# Antibody substitutions against a core-binding domain protein

The target is a core-binding (CB) domain-containing protein from Gammaproteobacteria.

Target sequence: MIQHEKQYLEFIQKRGVGANDHVASSPDSYISYLRSVATLIGQEITPSLLKSEEDINNIVQKFTSQREPKTIRNYCSAMRRYVEFVLELKL

Starting antibody Fv, numbered sequentially along each chain: VH: EVQLVQSGAEVKKPGSSVKVSCKASGYSLAEHGIHWVRQAPGQSLEWIGYIDTLHNKLDYNQKFKNRATLTVDNPTNTAYMELSSLRSEDTAFYYCVNFRISDSYWGQGTLVTVSS VL: DIQLTQSPSTLSASVGDRVTITCRASESLKLLFLNFLTWFQQKPGKAPKLLMYAGSNLKSGVPSRFSGSGSGTEFTLTISSLQPDDFATYYCQQGFDDTSSFGQGTKVEVK

Co-folded model of the target and the binder:
Amino acid sequence: MIQHEKQYLEFIQKRGVGANDHVASSPDSYISYLRSVATLIGQEITPSLLKSEEDINNIVQKFTSQREPKTIRNYCSAMRRYVEFVLELKL
Amino acid sequence: EVQLVQSGAEVKKPGSSVKVSCKASGYSLAEHGIHWVRQAPGQSLEWIGYIDTLHNKLDYNQKFKNRATLTVDNPTNTAYMELSSLRSEDTAFYYCVNFRISDSYWGQGTLVTVSS
Amino acid sequence: DIQLTQSPSTLSASVGDRVTITCRASESLKLLFLNFLTWFQQKPGKAPKLLMYAGSNLKSGVPSRFSGSGSGTEFTLTISSLQPDDFATYYCQQGFDDTSSFGQGTKVEVK
Repeated sequence: MIQHEKQYLEFIQKRGVGANDHVASSPDSYISYLRSVATLIGQEITPSLLKSEEDINNIVQKFTSQREPKTIRNYCSAMRRYVEFVLELKL
Repeated sequence: EVQLVQSGAEVKKPGSSVKVSCKASGYSLAEHGIHWVRQAPGQSLEWIGYIDTLHNKLDYNQKFKNRATLTVDNPTNTAYMELSSLRSEDTAFYYCVNFRISDSYWGQGTLVTVSS
Repeated sequence: DIQLTQSPSTLSASVGDRVTITCRASESLKLLFLNFLTWFQQKPGKAPKLLMYAGSNLKSGVPSRFSGSGSGTEFTLTISSLQPDDFATYYCQQGFDDTSSFGQGTKVEVK
């Protein structure tokens, strides 16, 4: 469901805790959020699917009526981190 | 049609605990989270916490973090909020809530009265 | 945690008045095209009812005299011509951070 899932998890574990290596939120939750997005849109999460904020915006519009605001915010956060991951690793 | 049906009113002594139930119908707690909110008589709405078993998310208002426990029993589609070490200030209506982007579904409320 | 501050806390008004309630967030509630700010109406003895979502969108069935505006950190709820049914307490609520806090409420009462 998520291309490069293990590398992405490592990325958010490292980056998600910032310079002090603290886990600010659960990295496993971000994986769960991306899996849910993939299910809702019927597509695998890939670097070609999620390479910019414009891509995030287009994806979110497909499911805004199907999820509560807090969940939508969490899905957007996970997708932003995937875009950052894609850009930083030049995928 | 989403419905949230809560357990009945409770009268408790200071120092004890209360566990309020919230049975959901019309949606699955295994697929969507649920919030808990309280309101003391004549006072503002106060968010307590959120539980979402699909995403392993459990968030508490810092005020309640050491006293509140949120759980879900997926087979019965029932959420629970337990508040321990009760004080008179905990006297309030307690609501379970499902927030949607364009709607919200509230339980009928459970009055918890804490008095000697 | 994001704090929401409503003003005024209490507002005395007459039927026909234009009423404006503000909600200020300590941090922006905007992500992409969405503002994660909801308005509720509550009457005594009843659970709150959703009026507006995503800052400015009117819930279906809510009278058109209600409107919302704002983005980011500042939001307003306006009642263009107050009706008897509108005397109630109004809350803003945010769904942006890990908490889902409410403003302290604005009570609209008969002058």

All structures and binding effects here are computed predictions, not experimental findings.

## Trial 1: heavy-chain Gly33→Ala, light-chain Phe33→Ser

Heavy-chain Gly33 in CDR-H1 grazes target Glu68, while light-chain Phe33 in CDR-L1 lies against target Asn57, Val60 and Gln61. In the prediction, this mutant looks like a step backward.

Alanine adds little, and serine offers only a hydrogen bond to Asn57. Heavy-chain Asp59 also loses its salt bridge to target Lys70. Contacts gained elsewhere probably cannot replace the ring's coverage of the helix. The starting design remains the template, the design on which the next substitutions are made.

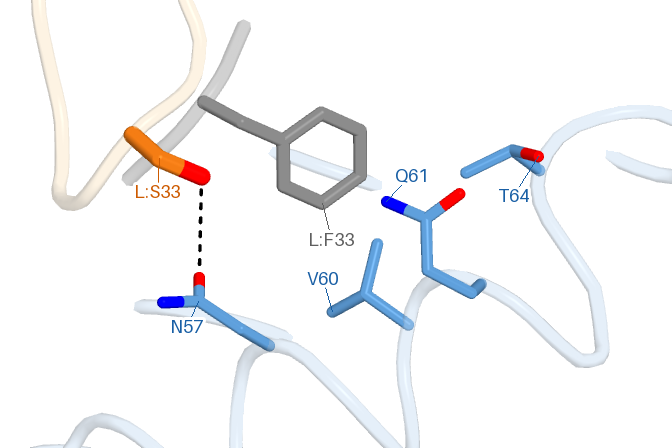
Light-chain Phe33→Ser near target Asn57, Val60 and Gln61, with the old side chain gray, the new one orange and target residues blue. Dashes in these pictures mark polar contacts in a single prediction; the discussion ignores those that don't recur across predictions.

## Trial 2: heavy-chain His55→Glu, light-chain Asp97→Thr

His55 in CDR-H2 nestles against target Ser32, Tyr33 and Tyr75, hydrogen-bonding to Ser29, Ser36 and Tyr75. Asp97 in CDR-L3 makes a backbone hydrogen bond to target Lys70. The variant shows a predicted affinity loss and is dropped.

Glutamate merely brushes Tyr33, and threonine loses the Lys70 bond. Histidine's combination of a flat ring and polar atoms is probably the greater loss.

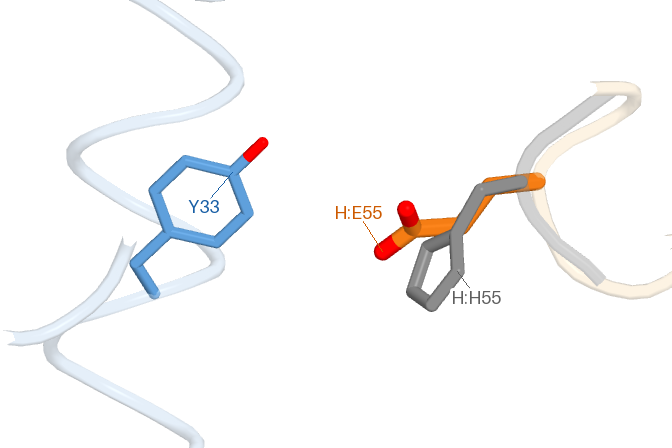
Heavy-chain His55→Glu near target Tyr33, with the old binder laid onto the new pose.

## Trial 3: heavy-chain Leu54→Met, light-chain Asp97→Ser

Leu54 in CDR-H2 and Asp97 make backbone hydrogen bonds to target Ser32 and Lys70, respectively. The pair has essentially no effect on modelled binding, so the template stays.

Both replacements make only glancing contact, while light-chain Asp98 gains packing against Lys70. Neither original side chain appears essential.

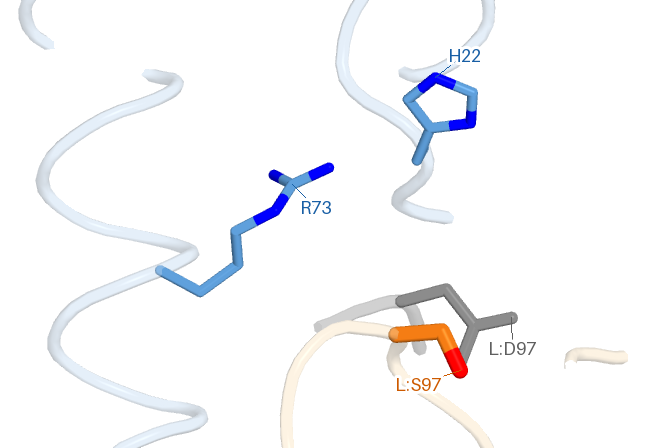
Light-chain Asp97→Ser near target His22 and Arg73.

## Trial 4: light-chain Leu34→Val and Phe36→His

In CDR-L1, Leu34 skims target Val60, Thr64 and Ile72, and Phe36 rests on target Pro69, Ile72 and Arg73. Applied to the template, these substitutions are predicted to disfavor binding and are discarded.

Valine makes no lasting contact, and histidine keeps only Pro69. Smaller side chains, one of them more polar, probably leave this largely hydrophobic patch underfilled.

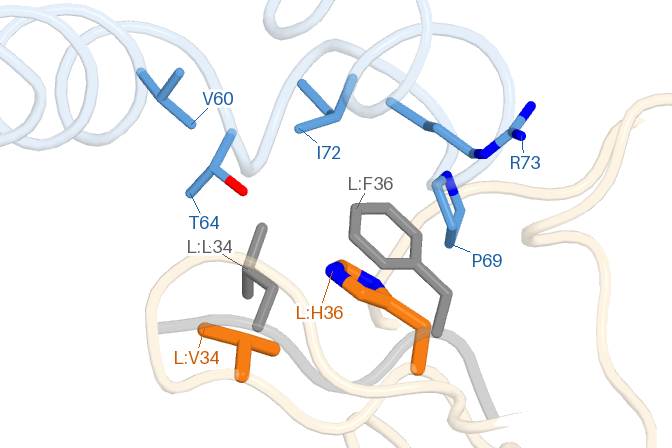
Light-chain Phe36→His and Leu34→Val near target Val60, Thr64, Pro69, Ile72 and Arg73.

## Trial 5: light-chain Asp98→Gly and Thr99→Phe

In CDR-L3, Asp98 makes a backbone hydrogen bond to target Lys70, which Thr99 just reaches. Next to the template, the variant is predicted to bind far worse and is set aside.

No reliable pose emerges, so contacts cannot explain the result. Glycine might loosen the loop and remove a useful charge, or phenylalanine might crowd it.

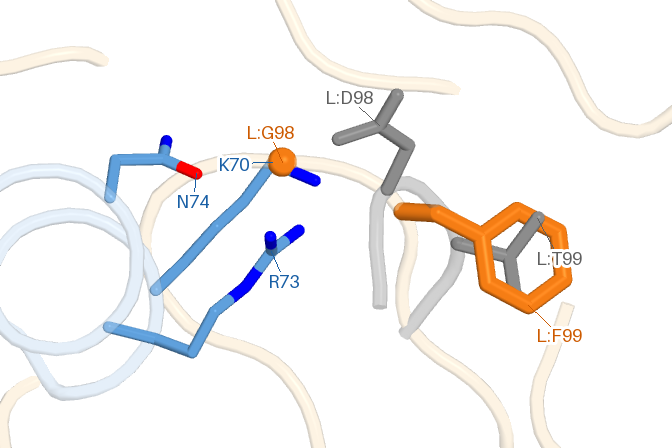
Light-chain Asp98→Gly and Thr99→Phe laid onto the earlier design's pose, near target Lys70, Arg73 and Asn74.

## Trial 6: heavy-chain Ile101→Met, light-chain Phe33→Tyr

Ile101 in CDR-H3 sits against target Pro69, and Phe33 covers target Asn57, Val60 and Gln61. As modelled, this mutant looks like an improvement, and it becomes the template.

Methionine reaches target Thr64 and Ile72 as well as Pro69, whereas tyrosine packs only against Asn57. The longer, flexible methionine plausibly fills the hydrophobic patch better, although the two contributions cannot be separated.

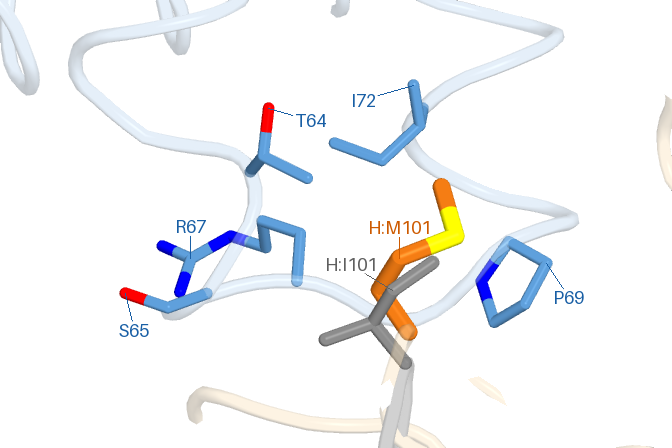
Heavy-chain Ile101→Met near target Thr64, Pro69 and Ile72.

## Trial 7: light-chain Leu32→Phe and Asp97→Glu

Leu32 in CDR-L1 contacts target Glu53, Ile56 and Cys76. Asp97 now only grazes target His22 and Lys70. Predicted affinity is roughly level with the template's, and neither substitution is kept.

Phenylalanine retains leucine's contacts and adds target Arg80, while glutamate stays peripheral. A ring apparently fits here, but the extra packing brings no evident benefit.

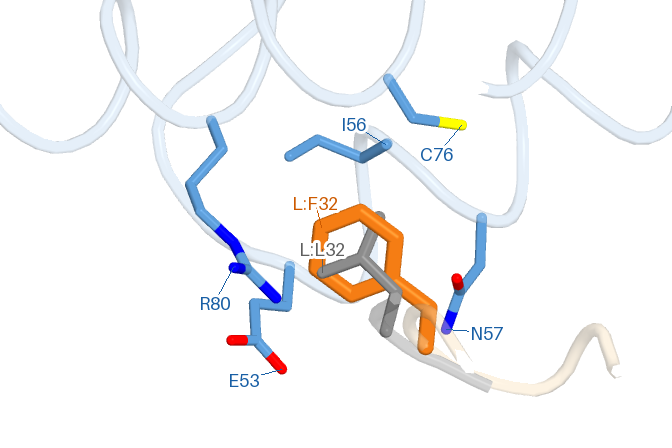
Light-chain Leu32→Phe near target Glu53, Ile56, Cys76 and Arg80.

## Trial 8: heavy-chain Leu54→Arg and Phe99→Ile

In this template, Leu54 lightly touches target Ser32 and Ser36, and Phe99 in CDR-H3 skims target Glu68 and Pro69. The substitutions are computed to be about binding-neutral, leaving the template unchanged.

Isoleucine remains marginal, and arginine brings its positive charge near target Arg67. Hydrogen bonding to Glu68 shifts from heavy-chain His35 to heavy-chain Gly33 and Asn98. New bonds and repulsion may roughly cancel.

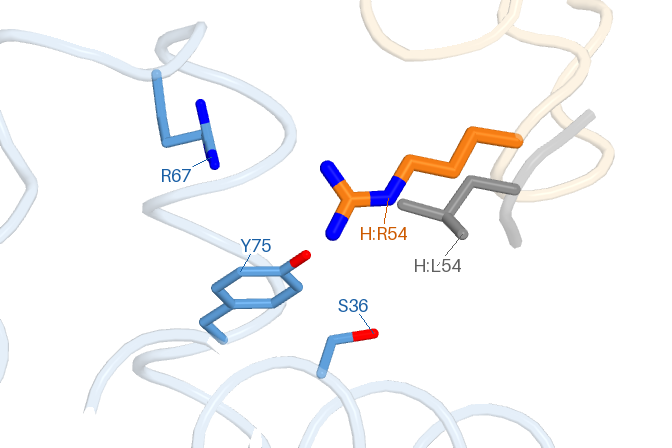
Heavy-chain Leu54→Arg near target Ser36, Arg67 and Tyr75.

## Trial 9: light-chain Leu32→Trp and Phe36→Tyr

Leu32 lies against target Glu53, Ile56 and Cys76, and Phe36 against target Pro69, Ile72 and Arg73. Applied to the template, the pair disfavors predicted binding and is not kept.

Tryptophan trades all three contacts for target Arg80, and tyrosine loses Ile72. Heavy-chain His55 also lets go of target Tyr75. The larger side chains may fit poorly and shift the antibody.

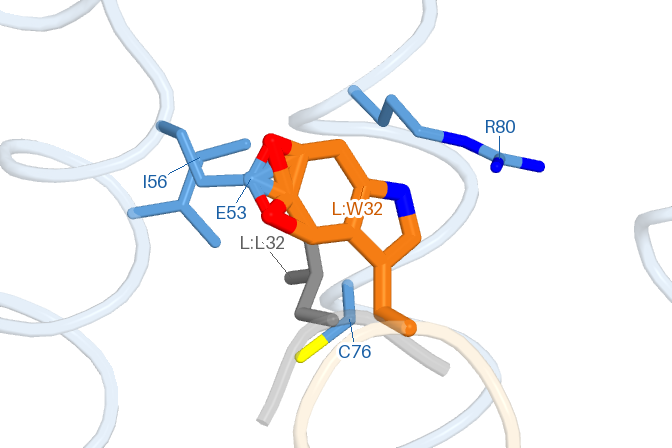
Light-chain Leu32→Trp near target Glu53, Ile56, Cys76 and Arg80.

## Trial 10: heavy-chain Arg100→Lys, light-chain Asp98→Tyr

Arg100 in CDR-H3 brushes target Ser65 and Arg67 through Pro69. Asp98 touches target Ala24 and makes its backbone bond to Lys70. The variant is expected to bind worse than the template, which stays.

Lysine remains loosely engaged. Tyrosine keeps both contacts and adds a backbone bond to target His22, so the contacts do not explain the decline. Removing a negative charge beside Lys70 may matter.

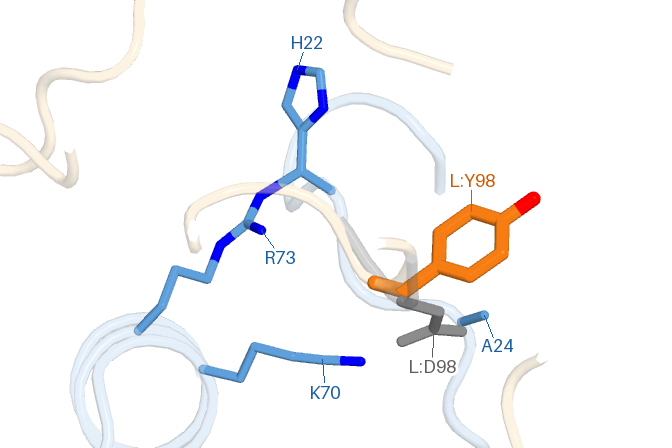
Light-chain Asp98→Tyr near target His22, Ala24 and Lys70.

## Trial 11: light-chain Leu34→Trp and Phe96→Glu

Leu34 grazes target Val60 and Ile72. Phe96 in CDR-L3 rests against target His22 and Arg73, with a backbone bond to the latter. The modelled mutant looks like a large step backward and is dropped.

Tryptophan hydrogen-bonds to target Asn57 and contacts Val60 and Thr64. Glutamate loses His22 but forms a salt bridge with Arg73. Such gains can mislead: crowding by tryptophan, or the cost of stripping water from glutamate, could outweigh them.

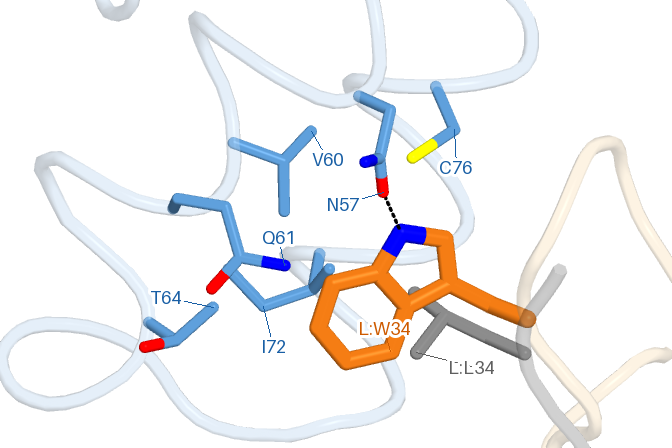
Light-chain Leu34→Trp near target Asn57, Val60, Thr64 and Ile72.

## Trial 12: light-chain Leu32→Tyr and Phe96→Tyr

Leu32 meets target Glu53, Ile56 and Cys76, while Phe96 meets target His22 and Arg73. The variant shows a predicted affinity gain and becomes the template.

Tyr32 keeps leucine's packing, adds target Asn57, and hydrogen-bonds to target Glu53 and Arg80. Tyr96 retains Arg73, and CDR-H2 gains backbone bonds to target Ser29 and Ser32. Tyrosine probably suits light-chain position 32 because it offers a hydroxyl that phenylalanine lacks without tryptophan's bulk, though no variant isolates this effect.

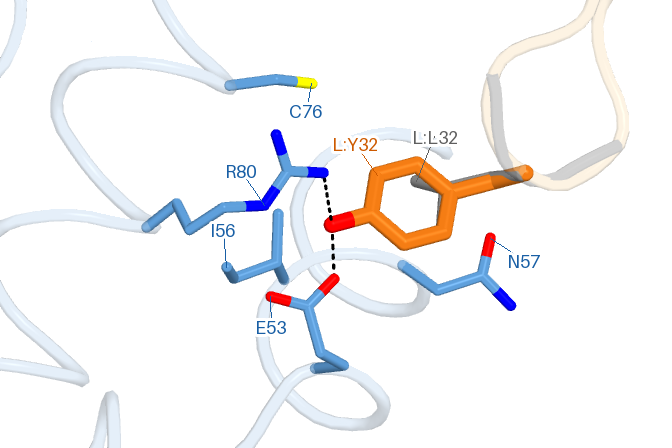
Light-chain Leu32→Tyr near target Glu53, Ile56, Cys76 and Arg80, with the old binder laid onto the new pose.

## Trial 13: heavy-chain Leu54→Ile, light-chain Asp98→Arg

Leu54 and Asp98 make backbone hydrogen bonds to target Ser32 and Lys70, respectively. The pair is strongly unfavorable for predicted binding and is discarded.

Isoleucine disengages, and its CDR-H2 neighbors lose bonds to target Ser29 and Ser36. Arginine keeps the backbone bond but puts positive charge beside Lys70. Repulsion is a likely cost, and isoleucine's branching near the backbone may disturb a loop that accepts methionine and arginine.

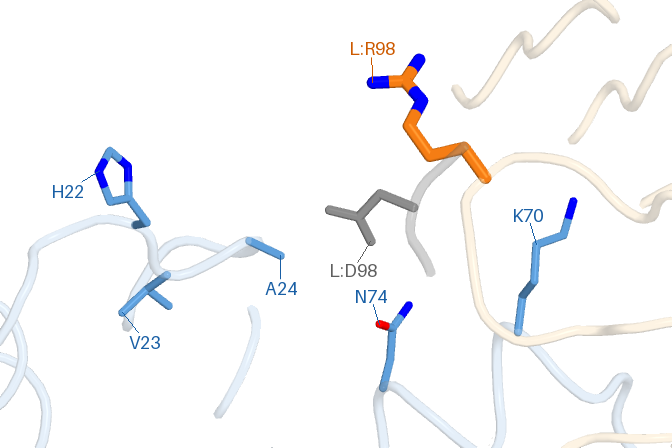
Light-chain Asp98→Arg near target His22, Ala24 and Lys70.

## Trial 14: heavy-chain His55→Leu, light-chain Asp98→Glu

His55 engages target Ser29, Ser32, Tyr33, Ser36 and Tyr75, while Asp98 bonds to target Lys70. Applied to the template, these substitutions sharply disfavor modelled binding, and neither is carried forward.

The pose is too uncertain to interpret. Leucine cannot reproduce histidine's side-chain hydrogen bonds, and glutamate keeps aspartate's charge but extends its reach. Either could be responsible.

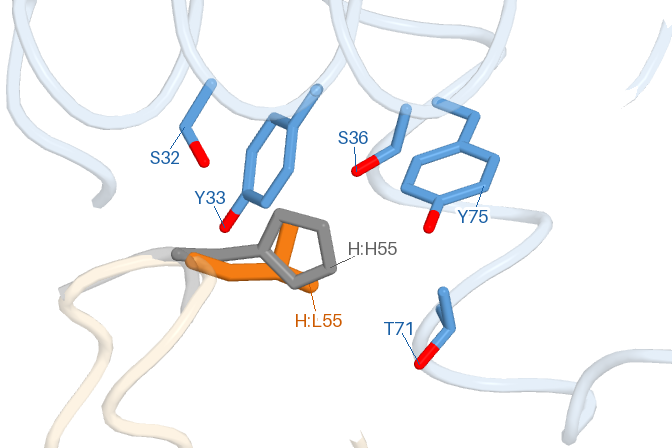
Heavy-chain His55→Leu laid onto the earlier design's pose, near target Ser32, Tyr33, Ser36 and Tyr75.

## Trial 15: light-chain Glu27→Val and Leu34→Ile

In CDR-L1, Glu27 has no lasting target contact, and Leu34 now rests on target Thr64. Next to the template, the variant is predicted to bind better, and both substitutions are kept.

Valine also makes no steady contact, and isoleucine only skims target Val60, Thr64 and Ile72. Heavy-chain His32 regains packing against target Arg67. These contacts do not clearly explain the gain, which might reflect a subtle change in loop shape.

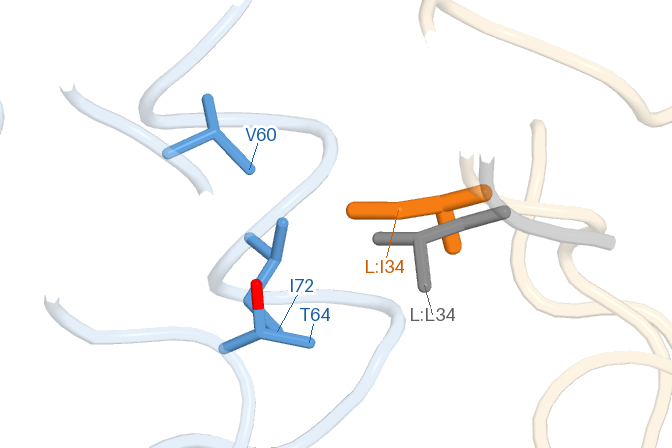
Light-chain Leu34→Ile near target Val60, Thr64 and Ile72.

## The resulting design

The best design comes from trial 15 and is predicted to bind far better than the start, with a confidently modelled interface. It carries heavy-chain Ile101→Met and light-chain Glu27→Val, Leu32→Tyr, Phe33→Tyr, Leu34→Ile and Phe96→Tyr.

Final sequence: VH: EVQLVQSGAEVKKPGSSVKVSCKASGYSLAEHGIHWVRQAPGQSLEWIGYIDTLHNKLDYNQKFKNRATLTVDNPTNTAYMELSSLRSEDTAFYYCVNFRMSDSYWGQGTLVTVSS VL: DIQLTQSPSTLSASVGDRVTITCRASVSLKLYYINFLTWFQQKPGKAPKLLMYAGSNLKSGVPSRFSGSGSGTEFTLTISSLQPDDFATYYCQQGYDDTSSFGQGTKVEVK

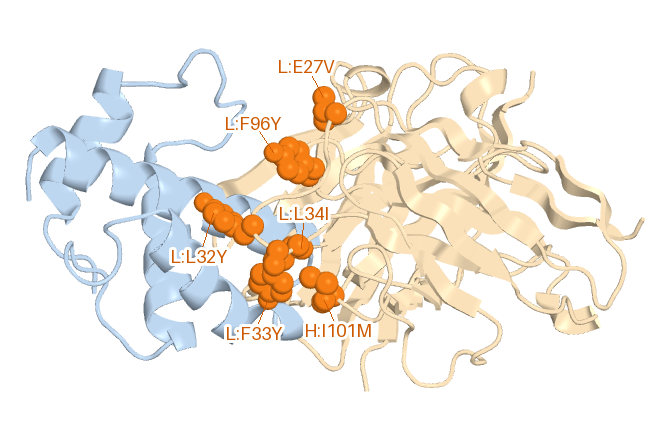
The whole final complex, with the target pale blue, the binder pale orange and side chains that differ from the start as orange spheres.

## What this target wants from a binder

Because substitutions come in pairs, preferences at single positions are inferences. Along the target's helices, the predictions favor single aromatic rings: light-chain Tyr32 between target Glu53 and Arg80, light-chain Tyr33 by target Gln61 and Thr64, and light-chain Tyr96 on target Arg73. Around target Pro69 and Ile72, they favor hydrophobic side chains such as light-chain Phe36 and heavy-chain Met101, with a medium-sized isoleucine at light-chain position 34.

They also favor keeping two polar anchors: heavy-chain His55, hydrogen-bonded to target Ser36 and Tyr75, and light-chain Asp98, which joins heavy-chain Asp59 in salt bridges to target Lys70 in the final model. Every variant replacing either anchor loses predicted affinity, whereas heavy-chain position 54 and light-chain position 97 tolerate some change.

In the light chain, the predictions argue against tryptophan at 32 or 34, smaller polar residues at 33 or 36, glutamate at 96 and positive charge at 98, even when such variants create new contacts.